Mutating a nanobody against a Bacillales head decoration protein

The target was a head decoration protein from Bacillales.

Target sequence: MNLNTRKDTVVSGKEILRDSVGLKTVTVTLDYTAFTAGIIPAGTSLIFDTTTKKTRPFDKTKDAASNEQVSLLFRDIRIDTNDVQAVGLVGGYVKESKCPAILPEFKAKAKMLDIR

Starting nanobody, numbered sequentially along the chain: EVQLVESGGGLVQPGGSLRLSCAASGFTFSLYNMSWVRQAPGKGLEWIGRINRAGEAYYNPSLKSLVTISRDNSKNTLYLQMNSLRAEDTATYYCAREGPYGVYDPEYALENIDYWGQGTTVTVSS

Predicted structure:
């Protein structure tokens, strides 16, 4: 009888999103050898690597001039000894305070992301 | 208990070469990205570079042509090869282990480190 307050009404919000409207995502394959094993947090800056054909962390020293696909990791993902398919955020409204630090060089490439 | 023990430091003449080693124990070395960091006397810490689990190295642009980082996972050992050494390369050199995530920019690289070695001192002098 007291079901008028549904807890699931908050499920539309994601930890790194300011708003779920305008969300654009891609499926990425995370290259496990590019990460220390463990939990990779949502909001991690990612880029597609043309050599491996997989996705890895964005790195200013390597990627400043790259035109490859960038994305933010959408949800926490555990990586151990195998590649993992994950969701990469390529468009939408991002709550920067909930993400690991995001470099200006990444932001310049992520033109469909509003990161504030 | 995690241990990182650097060796190979010492006195070297300008123009010389030196290879530092870091013996790792107390954790599964092959699962971790690793870094080298240095600190010249009276100066702050300077990140040298990192190497991922696959052996791909990434360097601070200010040092890129001067150093080579490598690893041997079968020996749990990280290496730093330094060439054409100058007096300004005099520093304590630290082996470091990176945590599971980080910001890959030389300015923030030290925040990626979760364990530090004790350091080995390199002196470049005539």

All structures and binding effects described here were predicted by computation, and only experiments could confirm them.

The first mutant had histidine in place of Arg50 and glutamine in place of Arg53, both in CDR2, and glutamate in place of Asp105 in CDR3. Predicted binding was weaker, so the starting nanobody remained the working design. Arg53 had hydrogen-bonded to the backbone of target Tyr32, Phe35 and Asp80, Asp105 had formed a salt bridge with target Lys60, and Arg50 had grazed target Asp59. The mutant could not be placed reliably on the target, and no single mutation could be blamed.

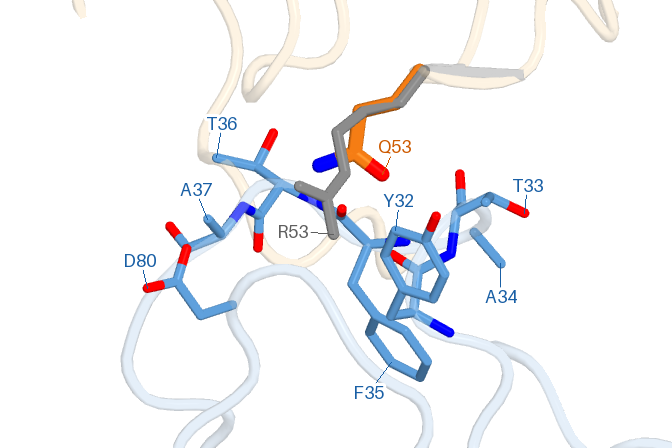
Glutamine (orange) in place of Arg53 (gray), overlaid on the earlier pose, with target residues including Tyr32, Phe35 and Asp80 in blue. Each close-up shows one of several predicted models, with close polar atoms joined by dashes; some don't hold up in repeat predictions, and the text doesn't count them.

Arginine in place of Leu31, in CDR1, was predicted to stabilize the complex. Leucine had offered only a backbone hydrogen bond to target Ala37. Arginine kept that bond, packed against the same alanine and formed a salt bridge with target Asp80. Its long, positively charged side chain probably helped by reaching a carboxylate that leucine could not use. This mutant became the working design.

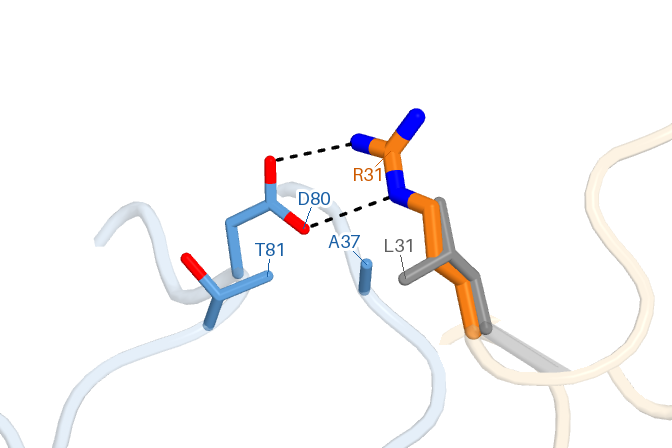
Arginine in place of Leu31, with target Ala37, Asp80 and Thr81.

With aspartate in place of Asn52 in CDR2, predicted affinity was lower, and the mutant was set aside. Both side chains rested against target Ala34, and binder Ala54 even gained a backbone hydrogen bond with target Thr33, so the contacts did not explain the loss.

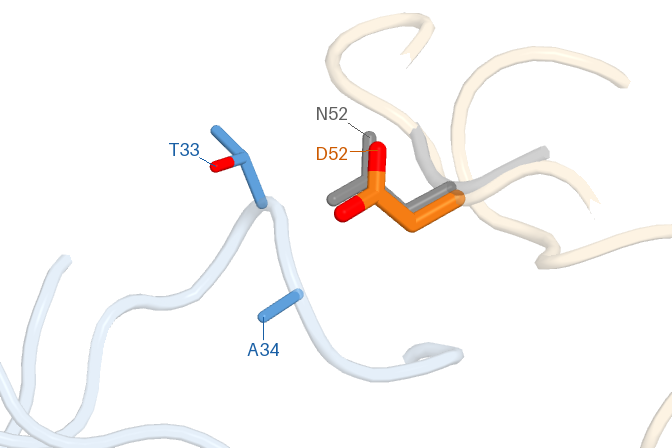
Aspartate in place of Asn52, with target Thr33 and Ala34.

The next mutant combined leucine in place of Asn33 in CDR1, aspartate in place of Asn52 in CDR2 and phenylalanine in place of Gly102 in CDR3. Predicted binding was stronger, and all three mutations were carried forward. Leucine gave up asparagine's hydrogen bond to the backbone of target Ala34 but packed against Ala34 and Phe35, keeping its own backbone bond to Thr36. Phenylalanine reached target Phe35 and Pro57, where glycine had made no lasting contact, and residue 52 shifted from target Ala34 to Thr33. The added nonpolar packing was a plausible cause, though the separate contributions were unknown.

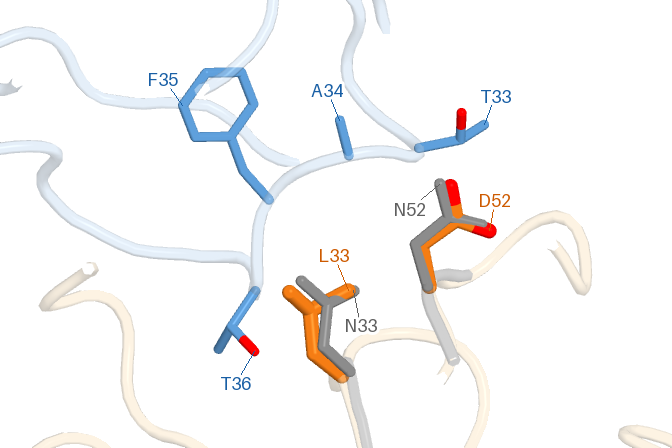
Leucine in place of Asn33 and aspartate in place of Asn52, with target Thr33 through Thr36.

Serine in place of Gly99, in CDR3, was predicted to destabilize the complex and was not kept. Either residue only brushed target Thr36, while binder Phe102 gained contacts with target Ile40 and Thr44. Nothing in these contacts accounted for the result. The loop may have preferred glycine's small size or backbone freedom.

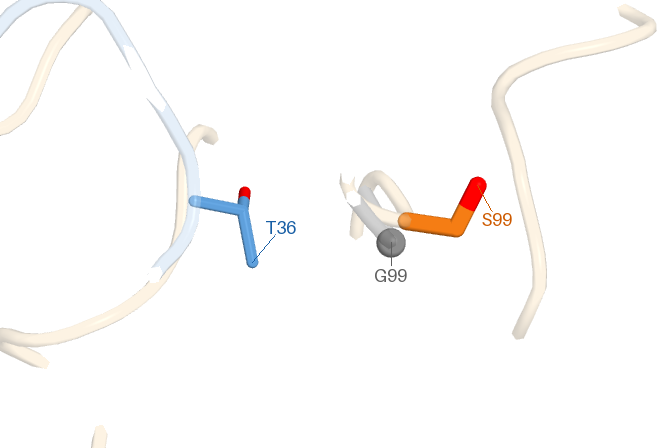
Serine in place of Gly99, with target Thr36.

Another mutant altered each binding loop, with asparagine in place of Tyr32, threonine in place of Asp52 and methionine in place of Tyr104. Its predicted affinity was lower, and the working design stood. Binder residue 32 still lay against target Thr36, and residue 52 moved from target Thr33 to Ala34. Methionine retained tyrosine's contact with target Asp59 and its backbone bond with Lys60, but lost Pro57 and Phe58. Binder Glu56 also came near the like-charged target Asp49. Either the loss of the broad ring or that repulsion could have contributed.

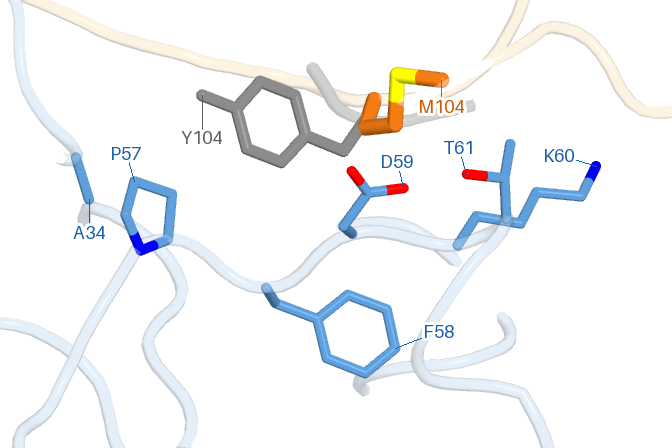
Methionine in place of Tyr104, with target residues including Pro57, Phe58, Asp59 and Lys60.

Putting aspartate in place of Phe102 in CDR3 weakened predicted binding. The ring had sat against target Phe35 and Pro57, whereas aspartate found no steady partner. A carboxylate is costly to remove from water and probably suited this nonpolar patch poorly. Phenylalanine stayed.

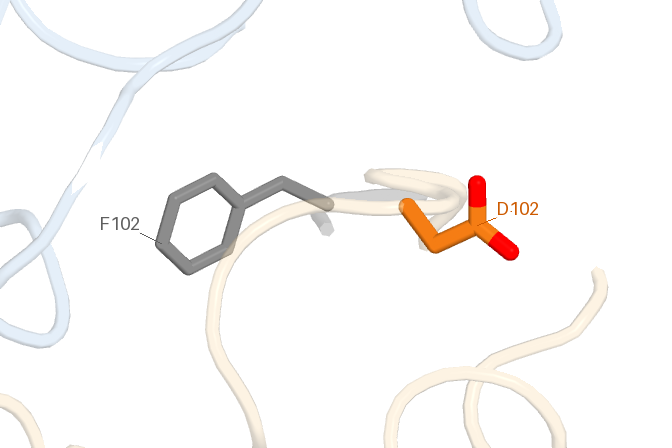
Aspartate in place of Phe102, with the earlier binder overlaid on the mutant's pose.

Glutamate in place of Asp52 in CDR2 was then combined with glutamate in place of Gly99 and glutamine in place of Pro106 in CDR3. Predicted affinity was far lower, and none was retained. Glutamine lost proline's contact with target Thr61, Glu52 lay against target Ala34 instead of Thr33, and Glu99 only skimmed target Thr36, as glycine had. Binder Tyr108 gained a contact with target Ala101. Replacing both a glycine and a proline may have disturbed the shape of CDR3, but the mutations could not be judged separately.

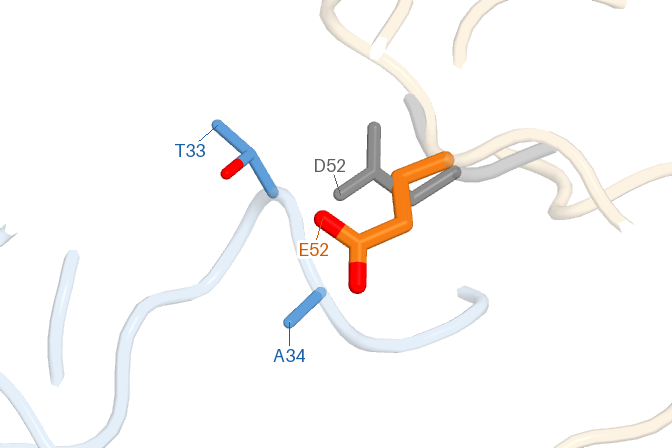
Glutamate in place of Asp52, with target Thr33 and Ala34.

Valine in place of Phe102 left predicted affinity about the same. The smaller side chain still met target Pro57 but no longer reached Phe35. Set beside the aspartate result, this suggested that nonpolar character mattered more at this CDR3 position than an aromatic ring. The working design kept phenylalanine.

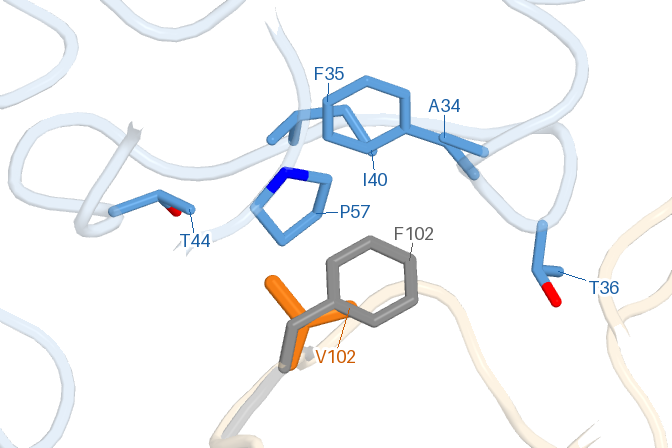
Valine in place of Phe102, with target residues including Phe35 and Pro57.

Tryptophan in place of Arg53, in CDR2, was predicted to destabilize the complex greatly and was dropped. In the working design, arginine packed against target Tyr32 and Thr33, hydrogen-bonded to the backbone of Tyr32, Phe35 and Asp80, and formed a salt bridge with Asp80. No trustworthy pose emerged for the mutant. A rigid, neutral indole presumably could not reproduce the network made by arginine's charged tip.

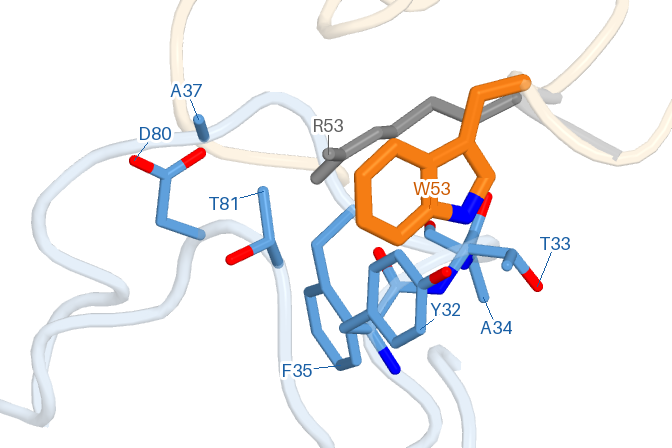
Tryptophan in place of Arg53, overlaid on the earlier pose, with target residues including Tyr32, Phe35 and Asp80.

With histidine in place of Glu98 in CDR3, predicted binding was essentially unchanged. Both residues hydrogen-bonded to target Thr36 through their own backbone, which probably explained why a quite different side chain was tolerated. Glutamate remained in the working design.

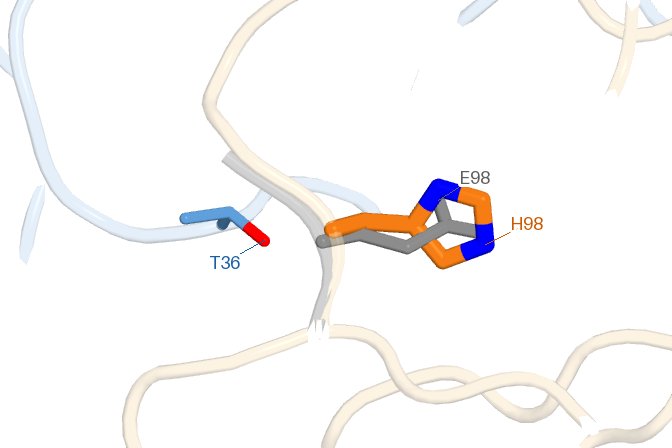
Histidine in place of Glu98, with target Thr36.

Leucine in place of Arg53 made predicted binding much weaker. It preserved the packing against target Tyr32 and Thr33 and the backbone bond with Thr33, but lost the side-chain hydrogen bonds and the salt bridge. Elsewhere, binder Arg31 gained a contact with target Thr81, and binder Pro106 lost target Thr61. Packing alone apparently could not substitute for the polar interactions of arginine, which was retained.

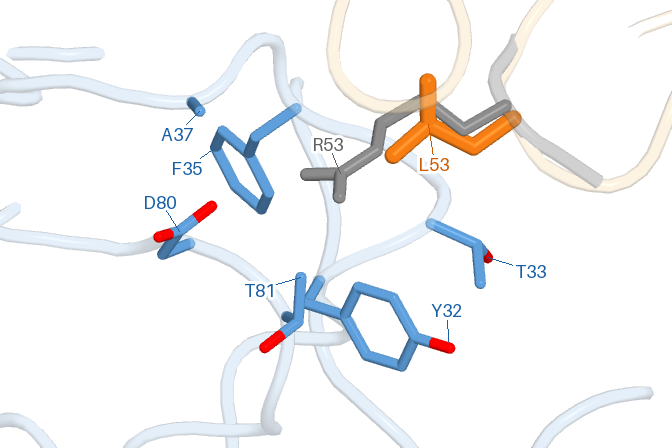
Leucine in place of Arg53, with target residues including Tyr32, Thr33 and Asp80.

For tyrosine in place of Arg53, predicted affinity was far lower, and the working design did not change. The mutant's position on the target was too uncertain for its contacts to be read. Tyrosine can donate a hydrogen bond, but a neutral hydroxyl was probably a poor replacement for a guanidinium group among backbone carbonyls and an aspartate.

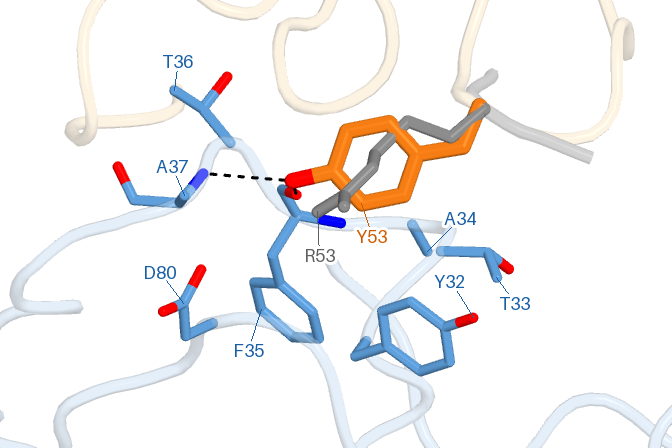
Tyrosine in place of Arg53, overlaid on the earlier pose, with target residues including Tyr32, Phe35 and Asp80.

Alanine in place of the binder's Pro100, in CDR3, was predicted to stabilize the complex. Proline had made only glancing contact with target Thr36, Ala37, Ile39, Ile40 and Pro41, and alanine lightly touched Thr36, Ile39 and Pro41. The clearer change was at binder Phe102, which now also packed against target Ile40, Pro41 and Thr44. Removing the constraint of the proline ring may have let this nearby side chain settle more fully onto the target. The mutation joined the working design.

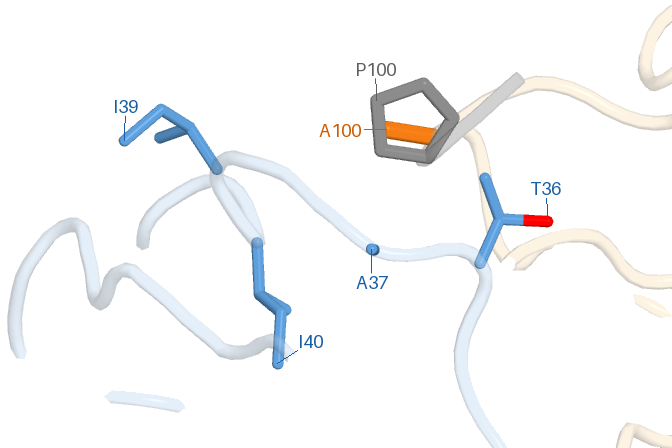
Alanine in place of binder Pro100, with target Thr36, Ala37, Ile39 and Ile40.

Phenylalanine in place of Val103, also in CDR3, gave much weaker predicted binding. Valine had fitted against target Ala101 and Leu103. Phenylalanine kept only the Ala101 contact, and the adjacent binder Phe102 lost target Thr44. The site seemed to need a compact side chain, with a larger ring unsettling the local fit, so valine stayed.

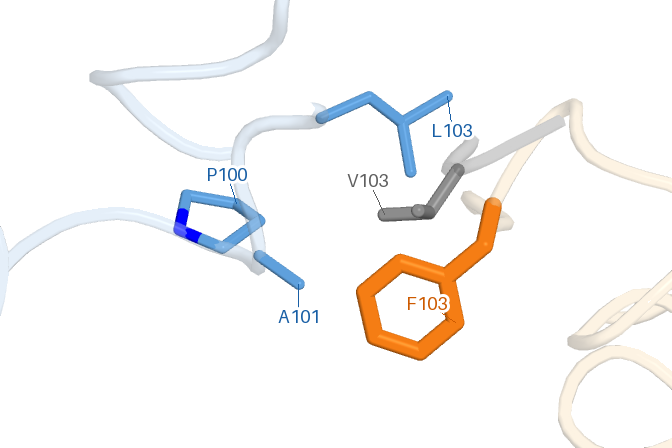
Phenylalanine in place of Val103, with target Pro100, Ala101 and Leu103.

A mutant spanning the three loops carried glutamine in place of Leu33, serine in place of Arg53 and aspartate in place of Ala100. It was predicted to destabilize the complex severely and was discarded. No dependable pose was found. The mutations removed the leucine that had packed against target Ala34 and Phe35, took away the arginine network and put a charge where alanine had bordered target Ile39 and Pro41. The single mutants at position 53 suggested that losing arginine could have sufficed, but its share here was not isolated.

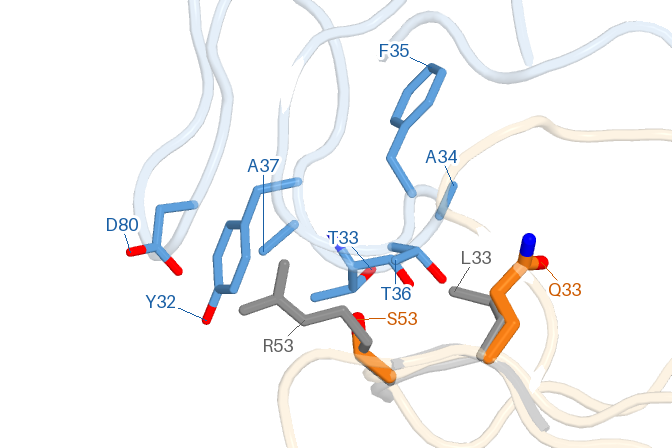
Serine in place of Arg53 and glutamine in place of Leu33, overlaid on the earlier pose, with target Tyr32 through Ala37 and Asp80.

Serine in place of Arg31 in CDR1 was tried with glutamine in place of Phe102 and phenylalanine in place of Tyr104 in CDR3. Predicted affinity was lower, so the mutant was not adopted. Serine kept the backbone bond with target Ala37 but lost the packing there and the salt bridge with Asp80. Glutamine exchanged the ring's broad packing for a hydrogen bond to target Thr36. Phe104 matched tyrosine's contacts with target Pro57, Asp59 and Lys60, making the other two mutations the likelier causes.

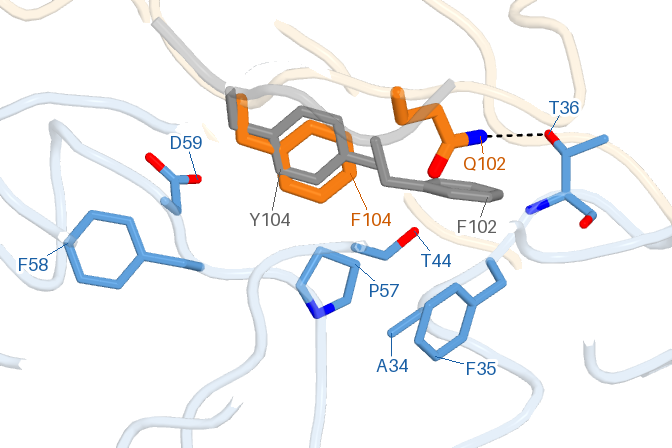
Phenylalanine in place of Tyr104 and glutamine in place of Phe102, with target residues including Phe35, Thr36, Pro57 and Asp59.

With histidine in place of Ala54 in CDR2, predicted binding was far weaker, and alanine was kept. Both residues packed against target Thr33. Binder Arg50 gained a salt bridge with target Asp59, but binder Tyr101 lost target Pro100 and binder Phe102 lost target Thr44. The bulkier side chain may have shifted the nanobody at the expense of CDR3, although the contacts only partly explained so large an effect.

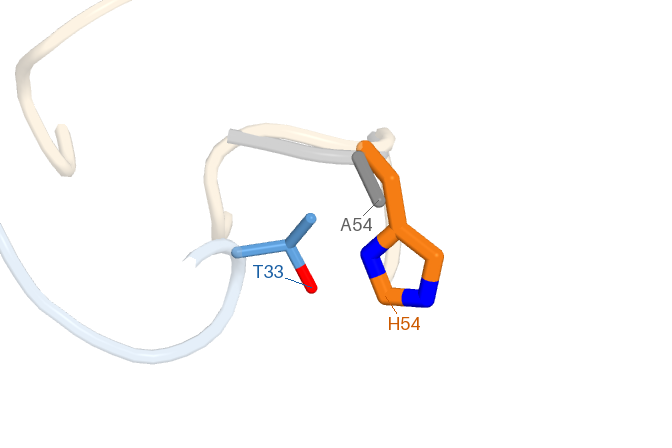
Histidine in place of Ala54, with target Thr33.

The best design overall carried arginine in place of Leu31, leucine in place of Asn33, aspartate in place of Asn52, alanine in place of Pro100 and phenylalanine in place of Gly102. Its predicted affinity was far higher than that of the starting nanobody, and its interface was modelled with confidence.

Final sequence: EVQLVESGGGLVQPGGSLRLSCAASGFTFSRYLMSWVRQAPGKGLEWIGRIDRAGEAYYNPSLKSLVTISRDNSKNTLYLQMNSLRAEDTATYYCAREGAYFVYDPEYALENIDYWGQGTTVTVSS

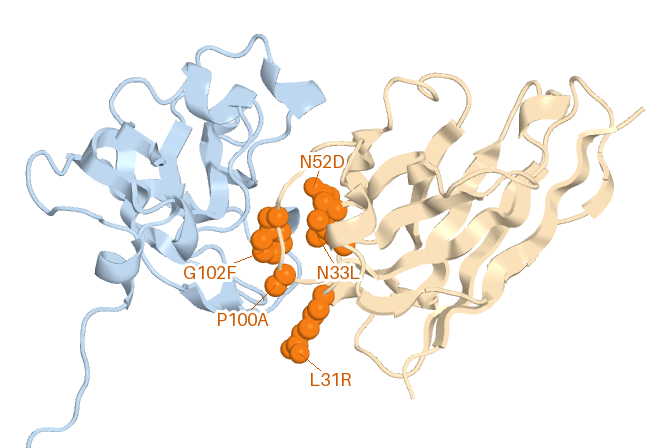
The whole final complex, with the target in pale blue, the binder in pale orange and the side chains that differ from the start as orange spheres.

Against this target, the predictions most clearly favored arginine at binder position 53, bonding to the target backbone and Asp80, supported by arginine at 31 pairing with the same aspartate. They also favored nonpolar side chains over target Ala34, Phe35 and Pro57. Binder Leu33 and Phe102 supplied these, although leucine was never tested alone and valine did about as well at 102 while proline occupied 100. Alanine was preferred to that proline, and compact residues were preferred at 54 and 103, with glycine at 99. Binder Tyr104, Asp105 and Pro106 completed the interface along target Pro57 to Thr61, contributing an aromatic ring, a salt bridge and further packing.

The predictions disfavored replacing Arg53, placing a negative charge at binder position 102 and adding bulky rings at 54 or 103. A new contact was not enough by itself, since several mutants gained one and still had weaker predicted binding.